The target is the bacterial DNA sulfur modification protein DndE.

Target sequence: MSELTLQRIPFTTEADNRLRLLKSRTGITPNILCRLGFCLSLEEVGVPELLPEDYKQGREINRYTLLGKDDLIYVSLLLVRLQRDNISLDKVNDMFLAHVHRGIELLSARVKNVSNVGTLCQLTVLI

Starting minibinder sequence: NMTPEQIDALAAKLSKKISARIVEYETRKNALLNSDTAMEHRDEIIELFMDILALHSFKQVLR

Backbone model:
Amino acid sequence: MSELTLQRIPFTTEADNRLRLLKSRTGITPNILCRLGFCLSLEEVGVPELLPEDYKQGREINRYTLLGKDDLIYVSLLLVRLQRDNISLDKVNDMFLAHVHRGIELLSARVKNVSNVGTLCQLTVLI
Amino acid sequence: NMTPEQIDALAAKLSKKISARIVEYETRKNALLNSDTAMEHRDEIIELFMDILALHSFKQVLR
């Protein structure tokens, strides 16, 4: 069913740095932060930019650590978004990375003015 | 490639799965919160809470 074949999810050094800052501000682990950001990106208008082919890699997170028990739900949501955007399912790996990275940027922008889990929850509800 | 009708059918199926998963996670979270050992499970409780919020947002995405 899913064509997501990435088993380790690479992050740019900039995304890695944003995850460290987000963890410092919220106390939430990077994998959960990525899940919240991914949700923001799937709701965001417009197709996210692909990662540049020559990006500098920071951390990697194992796919099961990143997506957890709901892995197939997250992948299925991505597939629904790709179909609605009229994007070939052959691009699922590239688009997964694009949505993850845009999600970190969106979450970072929203967390800039918050310092706790309660406020972060309010930000996700507003989307 | 999927048709719009096939996409809507997949979205409906996902919405049902998400609703069931929310109930499952709420049940687990409440069990941990009501235990004498809730503080020892603080990280799991936070993860459940955040996953529940994400799942609720995903239901809105699927509408």

All structures and outcomes described here are computed predictions, plausible but not confirmed by measurement.

## Mutant 1: L55H

Carrying L55H, the binder is predicted to interact more strongly with the target than the starting design does. Leu55, in the binder's second helix, only grazes target Asp70, whereas histidine rests against it and forms a hydrogen bond. A polar partner for this carboxylate probably explains the gain. This mutant becomes the current lead.

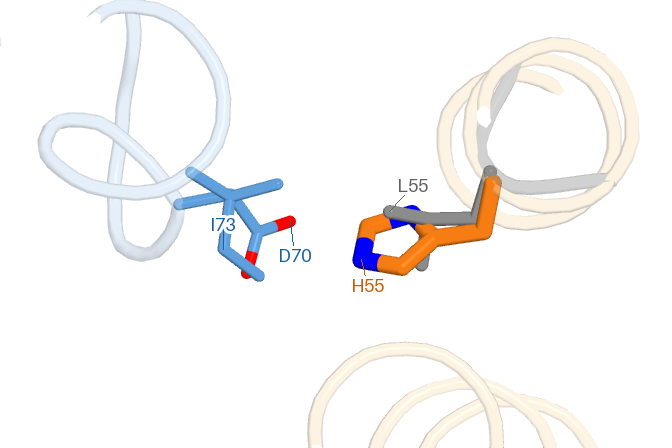
L55H near target Asp70 and Ile73, with the old side chain in gray, the new one in orange and target residues in blue. These views use one predicted model apiece and draw its polar contacts as dashes; the description keeps to bonds found in a majority of the models.

## Mutant 2: L62V

The L62V variant is expected to lose affinity relative to the current lead. At the end of the second helix, binder Leu62 contacts target Leu77 and makes a backbone hydrogen bond to target Arg84. The mutant cannot be placed reliably on the target, so its contacts are unknown, but the shorter, branched valine may fall short of Leu77. Leucine stays.

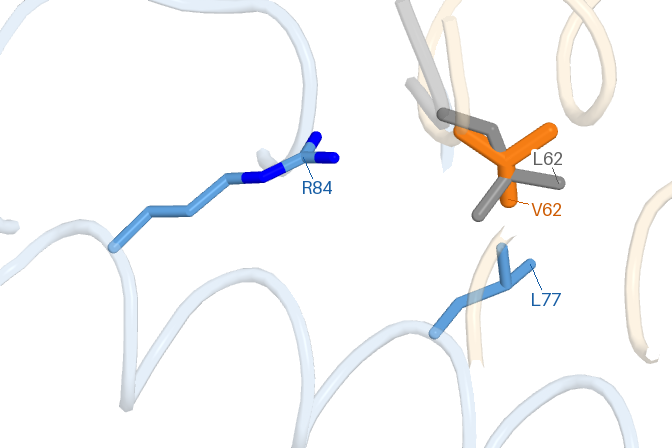
L62V with target Leu77 and Arg84.

## Mutant 3: E47Y and H55N

Introducing E47Y and H55N is predicted to lower binding sharply. In the current lead's second helix, Glu47 lies against target Ile32 and forms a salt bridge with target Arg35, while His55 hydrogen-bonds to target Asp70. Tyrosine cannot supply the charge for that bridge, but no dependable bound structure emerges and the two effects cannot be separated. Neither replacement is kept.

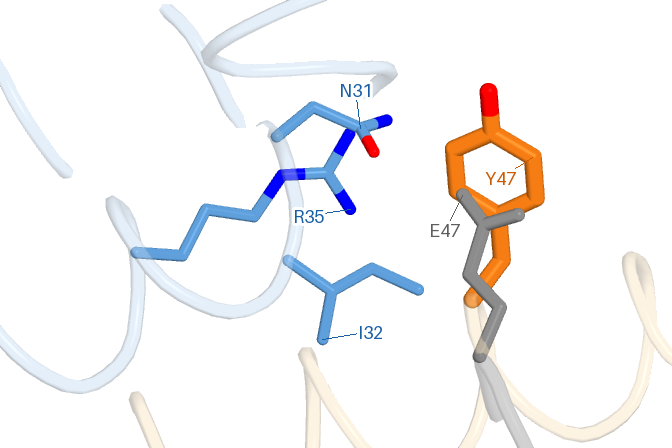
E47Y, laid onto the earlier design's pose, with target Asn31, Ile32 and Arg35.

## Mutant 4: R21I

The predicted effect of R21I is that binding gets much weaker. Arg21, in the binder's first helix, forms a salt bridge with target Asp70 and contacts target Ile73. How the mutant would sit is uncertain, but isoleucine has neither the reach nor the charge to pair with Asp70, a likely cause of the drop. The current lead is unchanged.

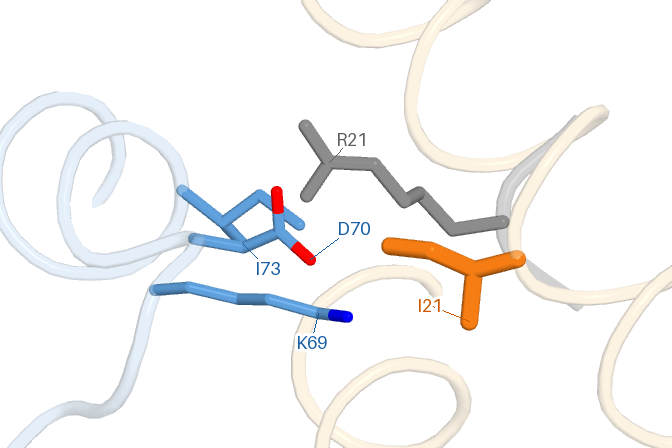
R21I with target Lys69, Asp70 and Ile73.

## Mutant 5: F58M

The modelled interface after F58M is far more stable. In the binder's second helix, methionine meets the same largely hydrophobic patch as phenylalanine: target Cys39, Ile73, Tyr74 and Leu77. Binder Leu14 also gains contact with Leu77. The contacts alone do not explain so large a gain, though a flexible side chain may fit here better than a rigid ring. This mutant, carrying L55H and F58M, becomes the current lead.

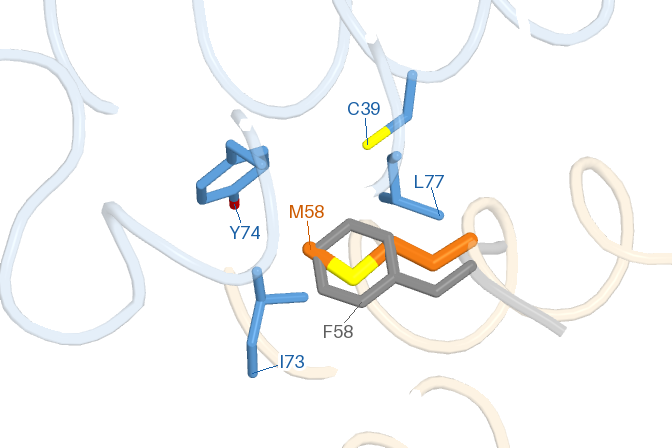
F58M with target Cys39, Ile73, Tyr74 and Leu77.

## Mutant 6: N1Y and R21P

Carrying N1Y and R21P, the binder is predicted to interact far more weakly than the current lead. Its N-terminal residue only skims target Gln83 as asparagine, and Gln83 and Leu89 as tyrosine. Proline at binder position 21 removes the salt bridge to target Asp70, and binder Tyr25 loses its hydrogen bond to the same residue. Proline also tends to distort helices, making R21P the likelier cause, although it is not tested alone. Both replacements are dropped.

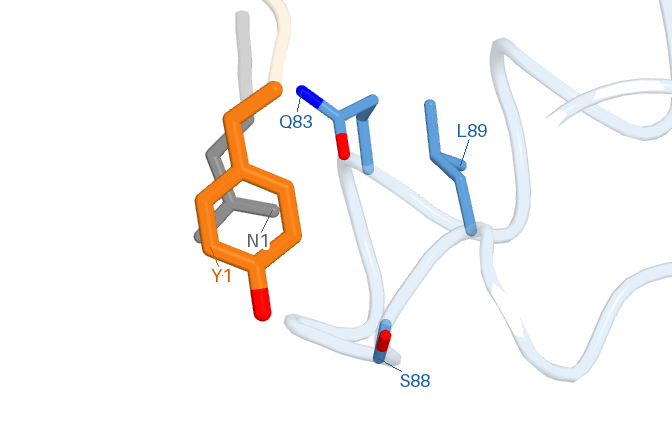
N1Y with target Gln83, Ser88 and Leu89.

## Mutant 7: S57R and V61E

The variant with S57R and V61E, both in the second helix, is expected to lose affinity. Binder Ser57 hydrogen-bonds to target Glu43; arginine makes this a salt bridge but lies near the like charge of target Arg84. Binder Val61 contacts target Leu42 and Glu43, whereas glutamate touches target Val80 and pairs with Arg84. The whole binder shifts, and its Ile7, Leu10 and Leu14 lose contacts, which may outweigh the new salt bridges. The current lead stands.

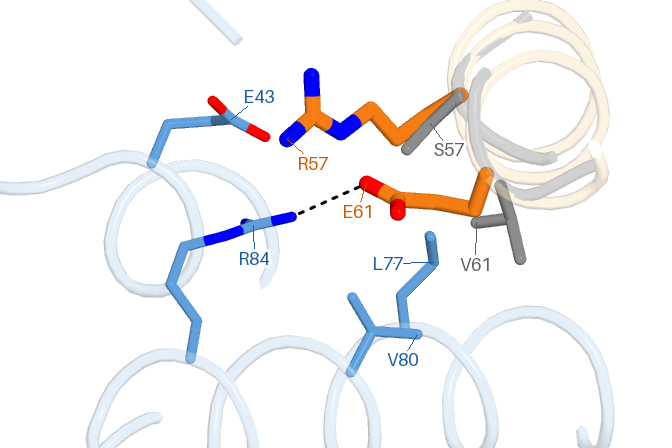
V61E and S57R, with the old binder laid onto the new pose, near target Glu43, Leu77, Val80 and Arg84.

## Mutant 8: L10Y and H55L

Introducing L10Y and H55L is predicted to raise binding. In the binder's first helix, Tyr10 keeps leucine's contact with target Val80 and adds packing and a hydrogen bond with target Ser76. Nearby, binder Ile7 reaches target Arg84, and binder Asp8 forms a salt bridge with it. H55L restores the starting leucine and gives up the hydrogen bond to target Asp70. Since histidine is favored in mutant 1, the tyrosine plausibly drives the gain, but no mutant isolates it. Both replacements pass into the current lead.

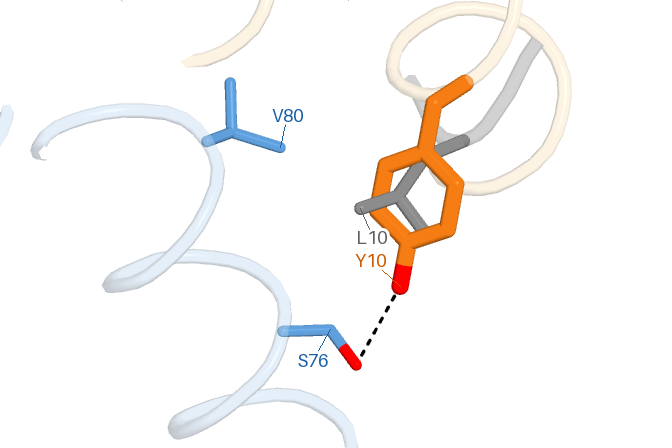
L10Y with target Ser76 and Val80.

## Mutant 9: A54F

The computed effect of A54F is that binding gets much weaker. Ala54, in the binder's second helix, sits just within reach of target Leu36, Cys39 and Tyr74. Phenylalanine presses against target Ile32, Arg35 and Leu36, while binder Glu47 loses its contact with Ile32 and its salt bridge to Arg35. The ring appears too bulky for this space, and alanine is retained.

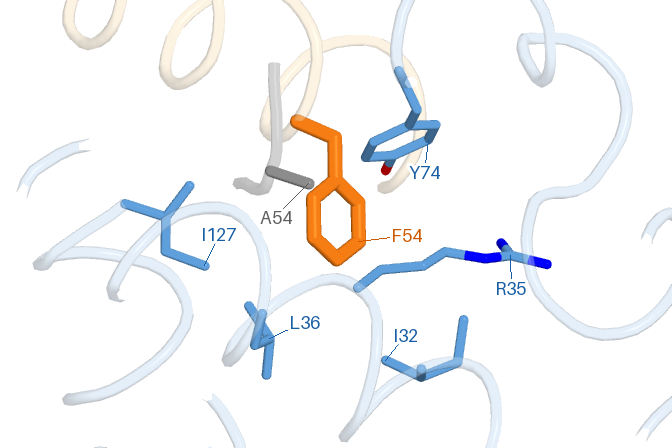
A54F with target Ile32, Arg35, Leu36, Tyr74 and Ile127.

## Mutant 10: R63V

The modelled interface after R63V is about as stable as before. The binder's C-terminal residue only brushes target Arg84, whether it is arginine or valine, which suggests that its side chain contributes little. The current lead keeps Arg63.

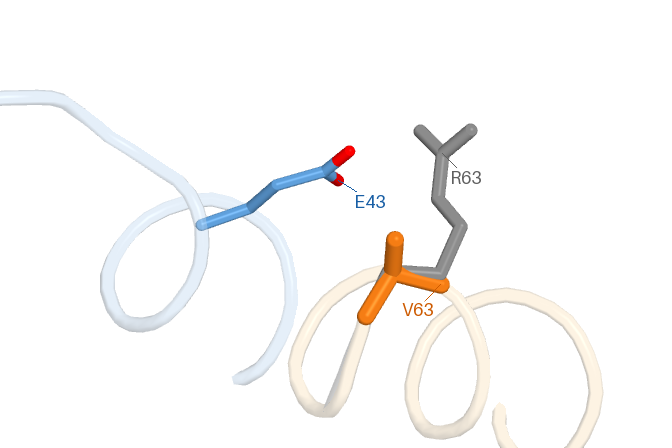
R63V with target Glu43.

## Mutant 11: A54M

Carrying A54M, the binder is predicted to interact more weakly than the current lead. Where alanine makes only marginal contact, methionine lies against target Arg35, Leu36 and Tyr74, and binder Glu47 again disengages from target Ile32 and Arg35. The penalty is smaller than with phenylalanine, perhaps because a flexible chain relieves some crowding. The replacement is not kept.

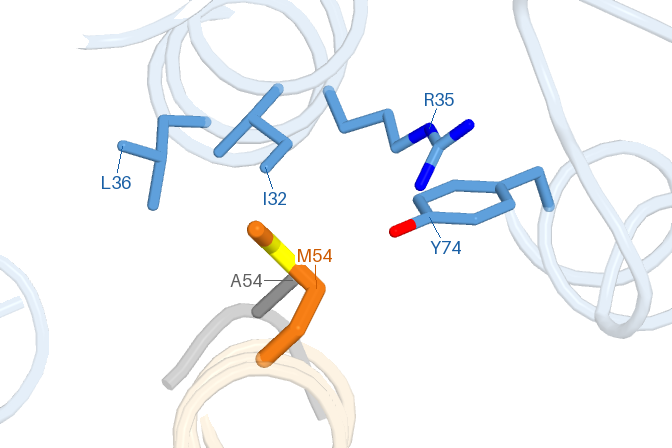
A54M with target Ile32, Arg35, Leu36 and Tyr74.

## Mutant 12: L14I and M58Q

The variant with L14I and M58Q is expected to keep roughly the affinity of the current lead. In the binder's first helix, Ile14 preserves leucine's contacts with target Ser76 and Leu77. Binder Gln58 still touches Leu77, but trades target Ile73 and Tyr74 for Cys39 and Leu42 and hydrogen-bonds to the Cys39 backbone. That bond may offset the cost of a polar group in hydrophobic surroundings. Neither replacement is carried forward.

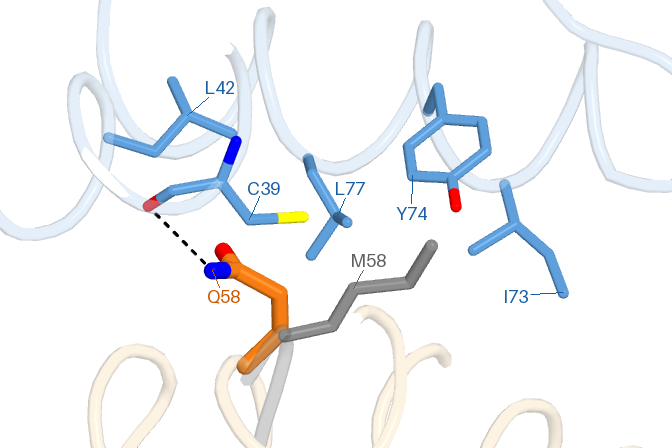
M58Q with target Cys39, Leu42, Ile73, Tyr74 and Leu77.

## Mutant 13: D51E and L53F

Introducing D51E and L53F in the second helix is predicted to lower binding. Binder Glu51 keeps aspartate's salt bridge to target Arg35 and avoids its close approach to target Asp70. However, binder Leu53 touches target Thr124, whereas phenylalanine finds no lasting partner. Binder Glu47 also loses target Ile32 and Arg35, and binder Phe49 loses target Leu120. These losses may explain the decline, but cannot be assigned to either replacement. The current lead is unchanged.

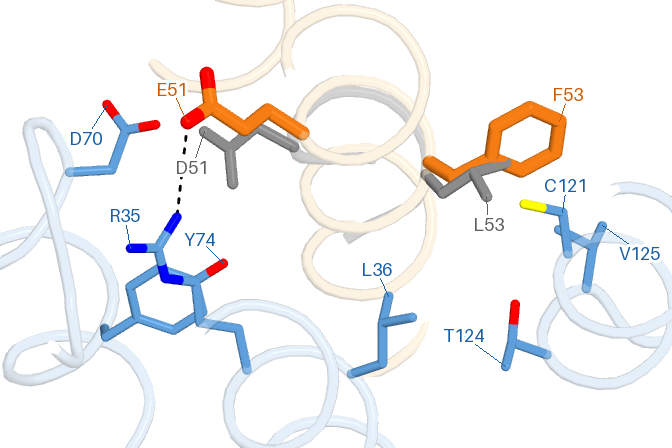
L53F and D51E with target Arg35, Leu36, Asp70, Tyr74, Cys121, Thr124 and Val125.

## Mutant 14: V61R

The predicted effect of V61R is that binding gets much weaker. Binder Val61 contacts target Leu42, Glu43 and Leu77 and makes a backbone hydrogen bond to target Arg84. Arginine bonds to the Leu42 backbone instead, leaves Leu77 and brings its positive charge near target Arg81. Binder Met58 also loses target Ile73 and Tyr74. Repulsion and disturbed packing probably both contribute, and valine stays.

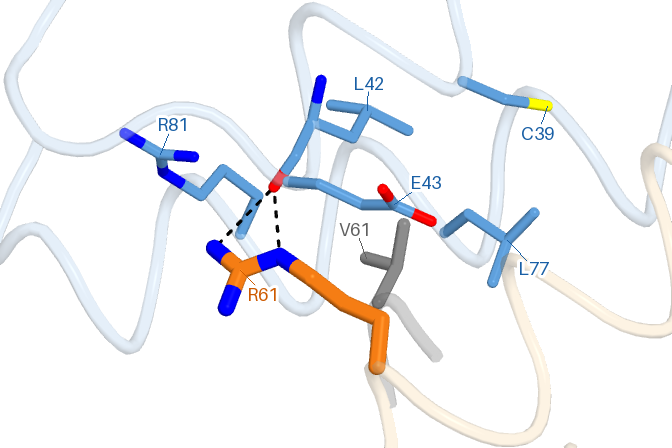
V61R with target Cys39, Leu42, Glu43, Leu77 and Arg81.

## Mutant 15: V61Y

The modelled interface after V61Y is about as stable as that of the current lead. Tyrosine keeps valine's contacts with target Leu42 and Glu43 and its backbone hydrogen bond, and leans on target Arg81 and Arg84 instead of Leu77. Binder Ile7 and Asp8 lose their hold on Arg84, so gains and losses may cancel. The position seems to tolerate uncharged bulk, but the replacement is not adopted.

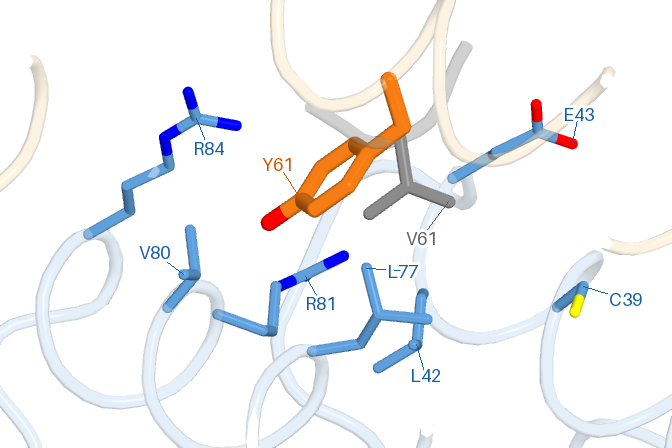
V61Y with target Cys39, Leu42, Glu43, Leu77, Val80, Arg81 and Arg84.

## Mutant 16: M50F

Carrying M50F, the binder is predicted to interact about as strongly as the current lead. Met50, in the binder's second helix, spans target Ile28, Ile32, Leu36 and Leu123, while phenylalanine retains only the isoleucines. The contacts do not explain why this narrower footprint has no clear cost. Methionine is kept.

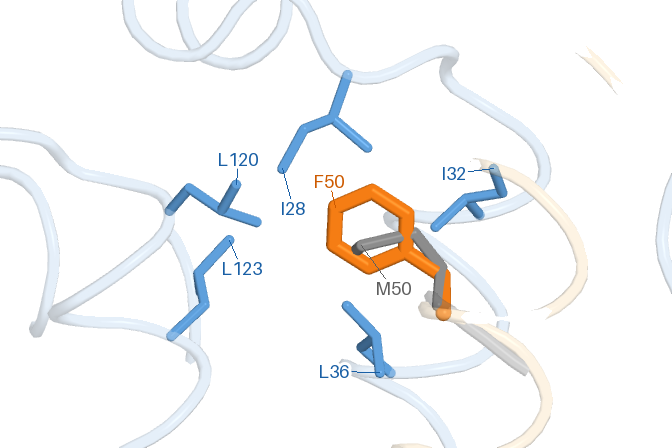
M50F with target Ile28, Ile32, Leu36, Leu120 and Leu123.

## Overall result

Mutant 8 is the best design of the series, with far stronger predicted binding than the starting design. It differs from the start by L10Y and F58M, position 55 having returned to leucine.

Final sequence: NMTPEQIDAYAAKLSKKISARIVEYETRKNALLNSDTAMEHRDEIIELFMDILALHSMKQVLR

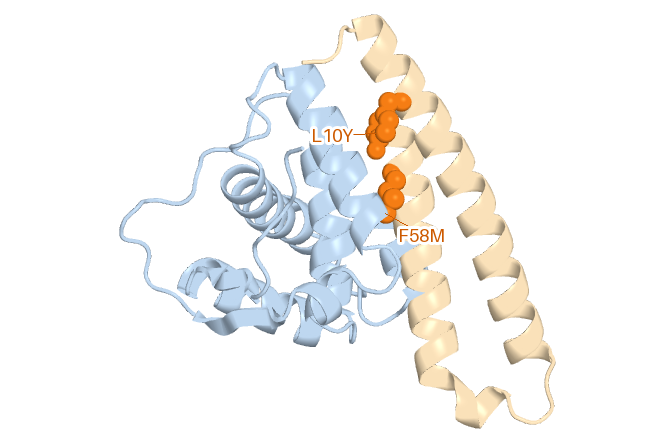
The whole final complex, with the target in pale blue, the binder in pale orange and the side chains that differ from the start as orange spheres.

## What the predictions favor

The predictions favor a binder that covers the target's hydrophobic surface and pairs with the charges beside it. At binder position 58, facing target Ile73, Tyr74 and Leu77, flexible methionine is much preferred to phenylalanine, and glutamine is tolerated alongside L14I. Binder position 62 prefers leucine to valine, while position 50 accepts methionine or phenylalanine. Tyrosine at binder position 10 appears useful because it both contacts target Val80 and hydrogen-bonds to target Ser76.

Among polar contacts, the best supported is binder Arg21 with target Asp70. Binder His55 can add a hydrogen bond there, although the best design does without it. Acidic residues at binder positions 47 and 51 pair with target Arg35, and loss of the Glu47 bridge repeatedly accompanies weaker predicted binding.

The predictions also favor a small residue at binder position 54 and an uncharged one, such as valine or tyrosine, at position 61. The changes to avoid are removing Arg21, adding bulk at 54, shortening Leu62 and placing a charge at 61, particularly a positive one near target Arg81.